Researcher: The site centres on a helical leucine with acidic residues nearby, and the target is a Spo0A C-terminal domain-containing protein from an unclassified Anaerotruncus.

Target sequence: MTETPLQPIYSLKELLRILHISKAYDGYPLLVTAVELAMEDEDRLLRVTKLLYPEIARRHGTSTVCVQKNLRKVIAVCWEHDGKNRIQAISGLCYEQKPTPEIFIGILADYMEKIQRGGKSR

Starting nanobody, numbered sequentially: EVQLVESGGGLVQAGGSLGLSCSASGLTFSLYFMGWYRQAPGKQREFVARIFLASLIKYADTVKGRFTISRDNAKNTVYLQMNSLKPEDTAVYYCSSRLSDDEQYWGQGTLVTVSS

Here is the predicted structure of the unmutated complex.
């Protein structure tokens, strides 16, 4: 493990803090669950309305419409508050447009996979 | 228009190694799940590997530990490093790009022959 800013991140909570994603948003706990589910099975990101949102809704006692709405809101707030640069810092990629929820969640899941493996491979 | 072009196929001895590449154009490459499928003569096309970004990766059980998928988003290229090749790996290998179950594109394929 290195001491660089991107390497000391050990948890999804710290990653979300660096992205300036506030715990005050209703979408925050939904996003945490979404990232964890995507890390378990990335196929969920290919079929979010059938494989991801229903499971999030079930775990949080809410509707799939509510899940989608709150996730979109959290992502929009992040993007409007200099999220492009922060996303580039954690992913190494440049985006011209606000990512969809599946892409945003995928970026976070990809980063968490990297840090959980110690950054040694891939 | 989306174009996926595979290269690197050829003849290799069992136990050997071969690297495939796939160049993509006509899409925002970094946003797509990129993957490899293969089709042996007389068989159905089967999944080999898929990657999102750099680290969100899935392999078929039959190739896990022997094949490595990677990508270079700056060059719009996805790679498949195939090690410890077996005659049963003989197939036409296809590059795939995928945004969802409903949006998937294919390359023309590149032939890999593994001789015993």
């Amino acid at each position: 493990m290195t001491e660089t800013p991107l390497q000391p991140i050990y948890s999804l909570k710290e990653l979300l803090r660096i992205l300036h994603i506030s715990k005050a948003y209703d979408g925050y706990p939904l996003l945490v669950t979404a990232v964890e589910l995507a890390m378990e099975d990335e196929d969920r990101l290919l079929r979010v309305t059938k494989l991801l949102y229903p499971e999030i809704a079930r775990r949080h006692g809410t509707s799939t419409v509510c899940v989608q709405k709150n996730l979109r809101k959290v992502i929009a707030v992040c993007w409007e508050h200099d999220g492009k640069n922060r996303i580039q810092a954690i992913s190494g990629l440049c985006y011209e447009q606000k990512p969809t929820p599946e892409i945003f969640i995928g970026i976070l899941a990809d980063y968490m996979e990297k840090i959980q493996r110690g950054g040694k491979s891939r | 228009e989306v174009q996926l072009v595979e290269s690197g196929g050829g003849l290799v001895q069992a136990g050997g190694s071969l690297g495939l590449s796939c160049s993509a154009s006509g899409l925002t490459f970094s946003l797509y799940f990129m993957g490899w499928y293969r089709q042996a003569p007389g068989k159905q096309r089967e999944f080999v590997a898929r990657i999102f970004l750099a680290s969100l990766i899935k392999y078929a059980d039959t190739v896990k530990g022997r094949f490595t998928i990677s990508r270079d988003n700056a060059k719009n290229t996805v790679y498949l490093q195939m090690n410890s090749l077996k005659p049963e790996d003989t197939a036409v290998y296809y590059c795939s790009s995928r945004l969802s179950d409903d949006e998937q594109y294919w390359g023309q394929g590149t032939l890999v022959t593994v001789s015993s």

How are the mutants judged?

Modeller: Each is compared with the parent sequence, the best design so far. All structures and binding effects are computed, not measured.

Researcher: In the binder's CDR2, R50 forms salt bridges with target E42 and D43 and touches that leucine, L46, which S100 in CDR3 grazes. What does R50H+S100A do?

Modeller: It is predicted to weaken binding. A100 meets target L46 and E102, while H50 hydrogen-bonds to E42 without either salt bridge. Losing the charge may be the cost, though the replacements aren't separated.

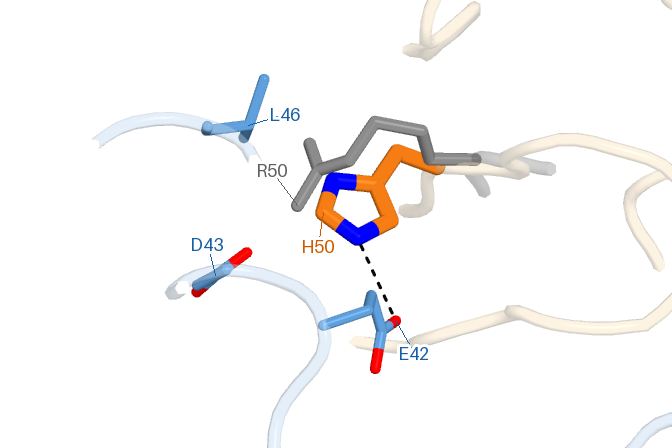
R50H beside target E42, D43 and L46, with the old side chain gray, the new one orange and target residues blue. Dashes in these pictures mark polar contacts in a single prediction; some don't hold up in repeat predictions, and the text doesn't count them.

Researcher: And S55R+R98E? S55 in CDR2 has a backbone hydrogen bond to target D110 and touches K114; R98 in CDR3 rests on L46.

Modeller: This mutant is a better predicted binder and becomes the parent sequence. R55 adds a salt bridge to D110 and reaches E113, despite the like charge of nearby K114. E98 keeps L46 and pairs with target R47. Either charge match could explain the gain.

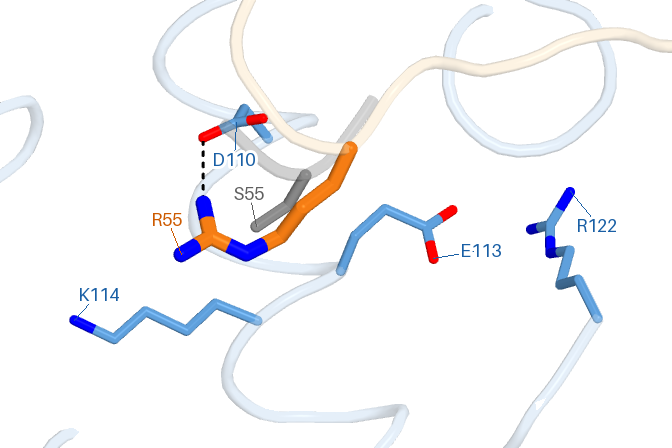
S55R with target D110, E113 and K114.

Researcher: In CDR2, F52 lies against target L45 and I103, and L56 against E42, G106, A109 and D110. How does F52I+L56M fare?

Modeller: It is predicted to be severely damaging, with no reliable bound arrangement. Both side chains stay hydrophobic, so shape may matter, but neither can be singled out.

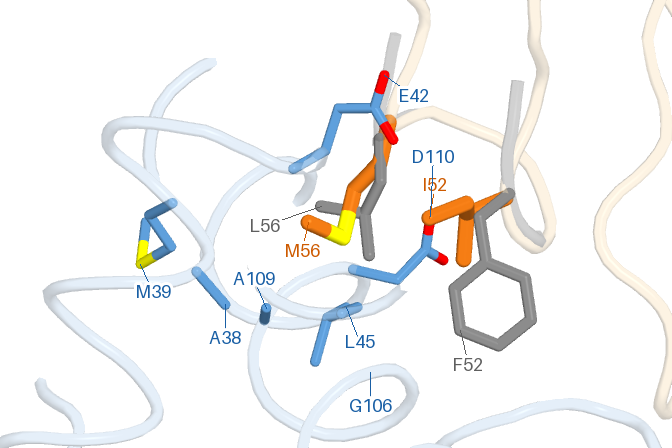
F52I+L56M near target E42, L45, G106 and D110.

Researcher: In the parent sequence, S100 hydrogen-bonds to the backbone of target L45 and L46, and D101 to L46, V48 and T49. What about S100Y+D101S?

Modeller: Expect a weaker binder. Y100 touches L46, V48 and E102, but S101 holds no lasting contact. The added bulk apparently cannot make up for the lost hydrogen bonds.

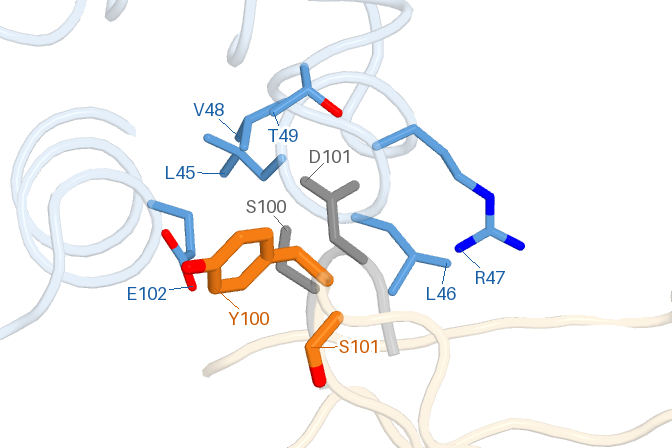
S100Y+D101S beside target L45 through T49 and E102.

Researcher: Suppose F52L comes alone, replacing the ring that touches target L45 and I103.

Modeller: That is predicted to weaken binding sharply, and the complex has no dependable pose. In this background, leucine may fill the space less well than the ring.

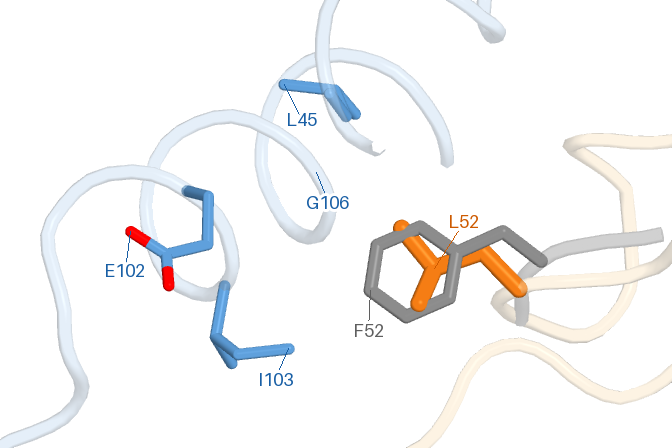
F52L with target L45, I103 and G106.

Researcher: S100N+D101E also changes the pair that hydrogen-bonds along target L45 to T49. What happens?

Modeller: The mutant is a poorer predicted binder. N100 only brushes L46, and E101 trades its hydrogen bonds for a salt bridge with target K50. Binder L31 also loses target I103. The shorter originals probably fit this backbone better.

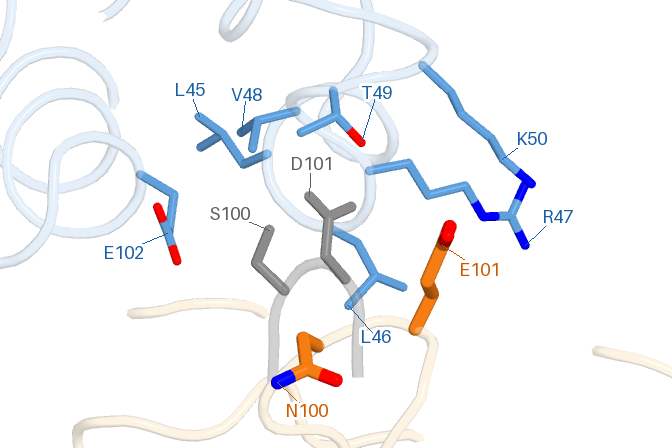
S100N+D101E near target L46, T49 and K50.

Researcher: What about L56F, where the leucine sits among target E42, G106, A109 and D110?

Modeller: It is expected to be a much weaker binder, with no convincing placement. A ring may be too bulky so close to the helix.

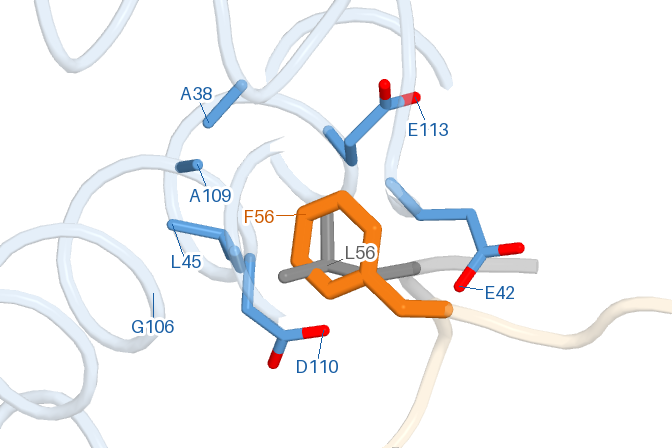
L56F among target E42, G106, A109 and D110.

Researcher: F33 in CDR1 touches target E42, L45 and L46, while R55 engages D110, E113 and K114. How about F33W+R55K?

Modeller: The pair is predicted to be very damaging. W33 keeps only the leucines, K55 lacks the D110 salt bridge and the E113 contact, and F52 leaves L45. Either the larger ring or the loss of arginine's reach could be responsible.

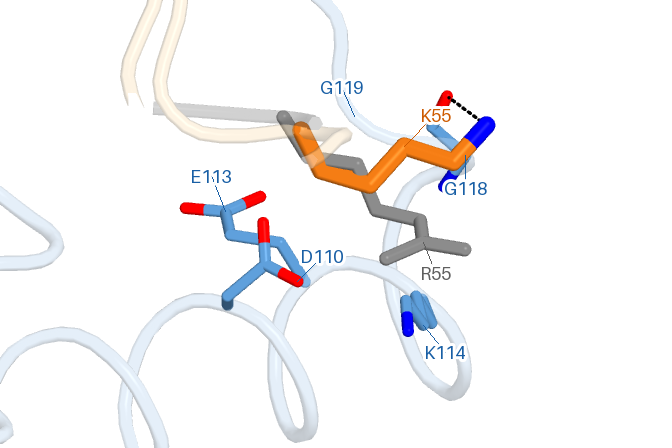
R55K with target D110, E113 and K114.

Researcher: L56I+K58R alters the leucine by target G106 and A109, and a CDR2 lysine paired with D41 and D43. Does it matter?

Modeller: It is predicted to weaken binding. R58 retains both salt bridges, while I56 loses A109. Isoleucine's earlier branching might fit less well, although R58 could contribute too.

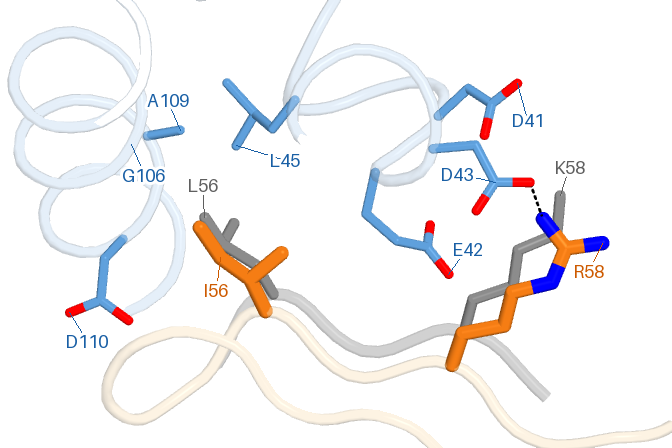
L56I+K58R near target D41, D43, G106 and A109.

Researcher: L31 in CDR1 contacts target Y95 and I103. What does L31N do?

Modeller: It is predicted to be advantageous and joins the parent sequence. N31 keeps I103 and gives up Y95, so the contacts don't explain the gain.

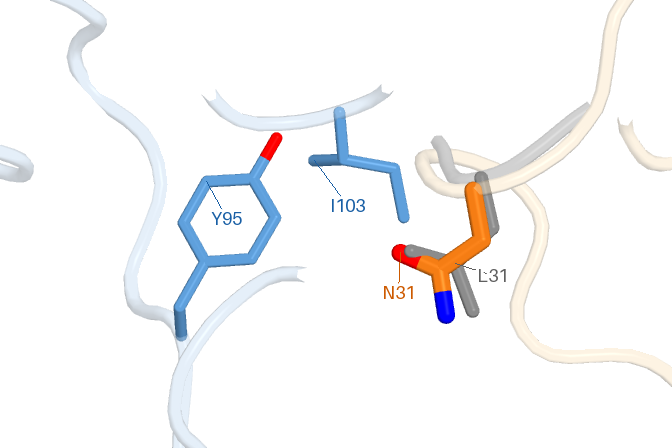
L31N beside target Y95 and I103.

Researcher: F52 now rests on target I103 and G106. And F52T?

Modeller: That mutant is a far poorer predicted binder, without a trustworthy pose. Small, polar threonine probably leaves this nonpolar patch poorly covered.

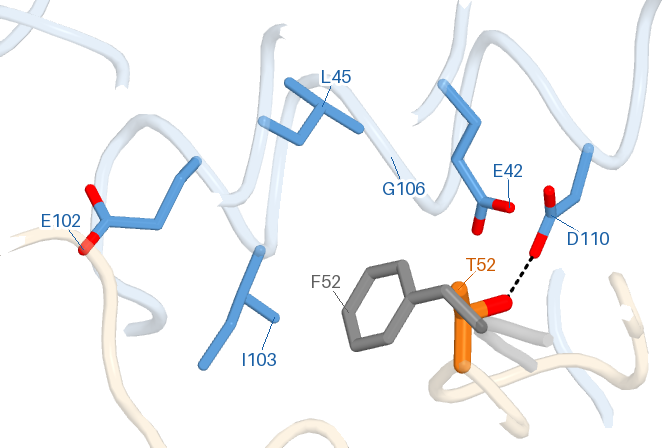
F52T with target L45, I103 and G106.

Researcher: F33Y adds a hydroxyl to the ring lying on target L45 and L46. With what result?

Modeller: It is predicted to be damaging. Y33 touches the same leucines, so the contacts offer no clear cause. The hydroxyl may be awkward in nonpolar surroundings.

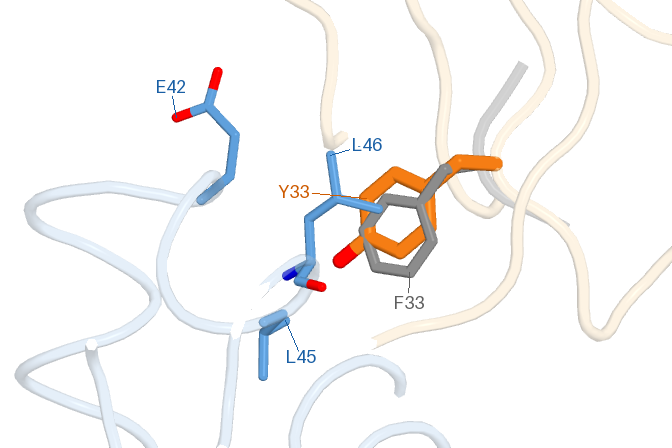
F33Y near target E42, L45 and L46.

Researcher: E98 touches target L46 and pairs with R47. What follows from E98W?

Modeller: A much weaker binder is expected. W98 keeps L46 but cannot form the salt bridge, and binder K58 loses target D41 and E42. Both the missing charge and the extra bulk may count.

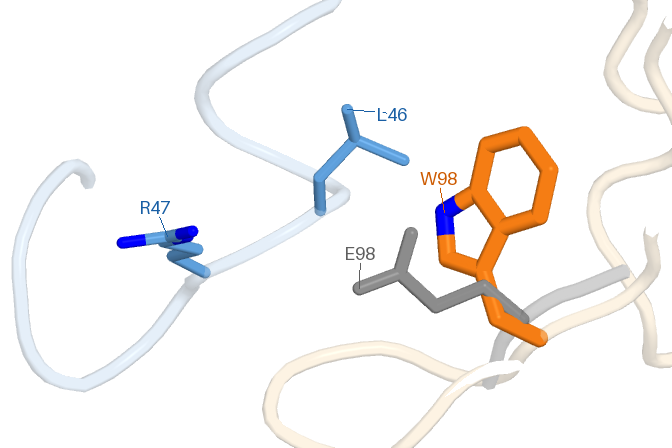
E98W beside target L46 and R47.

Researcher: How does F33K fare, with lysine replacing the ring on target L45 and L46?

Modeller: It is predicted to weaken binding greatly, leaving no credible bound model. A charged amine presumably suits those leucines badly.

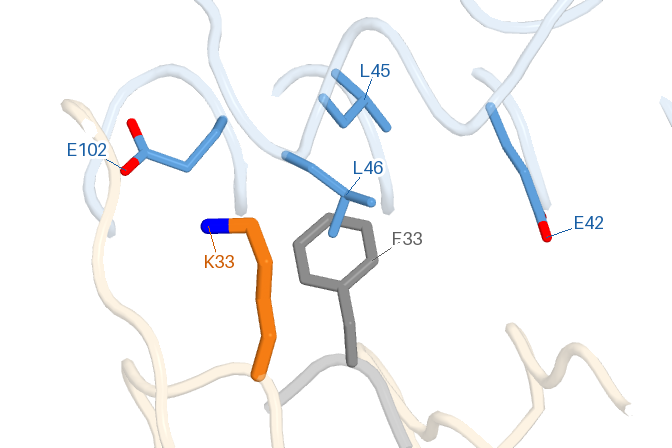
F33K near target E42, L45 and L46.

Researcher: S30 in CDR1 just skims target L93 and Y95. What about S30I?

Modeller: It is predicted to strengthen binding and is carried forward. I30 nestles against both loop residues, probably burying nonpolar surface that serine hardly covers.

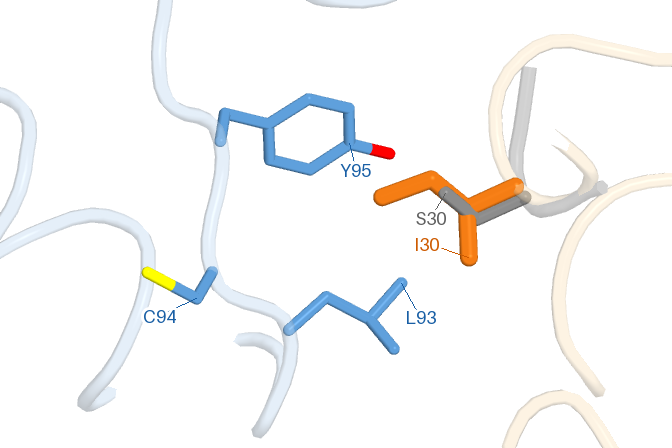
S30I with target L93, C94 and Y95.

Researcher: R50 pairs with target D43 and touches L46. And R50I?

Modeller: It is predicted to be highly damaging, and the docking is uncertain. As with histidine, the salt bridge is unavailable, which suggests this spot needs a positive charge.

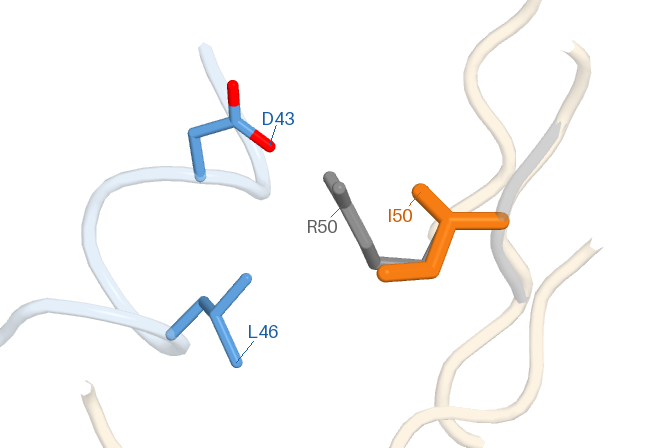
R50I laid onto the parent sequence's pose, beside target D43 and L46.

Researcher: F52L+Q104P changes the ring on target L45 and I103, plus a CDR3 glutamine with no persistent contact. How does it compare?

Modeller: It is predicted to be tolerated, ranking about level, so the parent sequence stays. L52 touches I103, and P104 stays off the target. I30 gains a backbone hydrogen bond to Y95, while N31 loses I103. Why F52L costs so much earlier is unclear; Q104P or the intervening replacements at 30 and 31 might compensate.

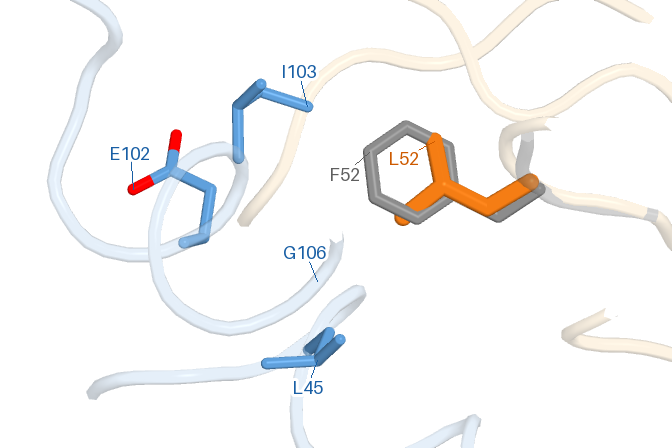
F52L with target L45, I103 and G106.

Researcher: Which design is best overall?

Modeller: The one carrying S30I+L31N+S55R+R98E, a far better predicted binder than the start, with a confidently modelled interface.

Its sequence: EVQLVESGGGLVQAGGSLGLSCSASGLTFINYFMGWYRQAPGKQREFVARIFLARLIKYADTVKGRFTISRDNAKNTVYLQMNSLKPEDTAVYYCSSELSDDEQYWGQGTLVTVSS

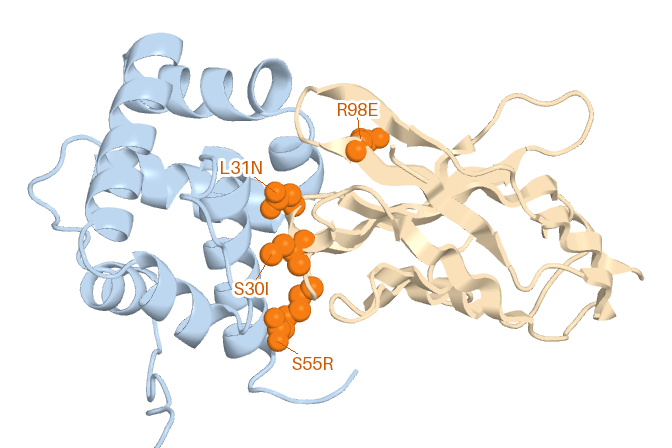
The whole final complex, with the target pale blue, the binder pale orange and side chains that differ from the start as orange spheres.

Researcher: So what does this target want from a binder?

Modeller: The predictions favor nonpolar cover surrounded by matched charges. Binder F33 and F52 cover target L45, L46 and I103, L56 fits by G106 and A109, and I30 meets L93 and Y95. Asparagine is preferred to leucine at 31.

Positive R50 and K58 face the target's D41 to D43 stretch, and R55 faces D110. E98 suits the area around L46 and R47, although its salt bridge is absent from the final model. Short, polar S100 and D101 hydrogen-bond along L45 to T49.

The predictions argue against removing the charge at 50, putting polar groups at 33, adding large rings at 56 or 98, or reshaping the 100 and 101 pair. Phenylalanine is the safest choice at 52, where leucine is tolerated in only one background.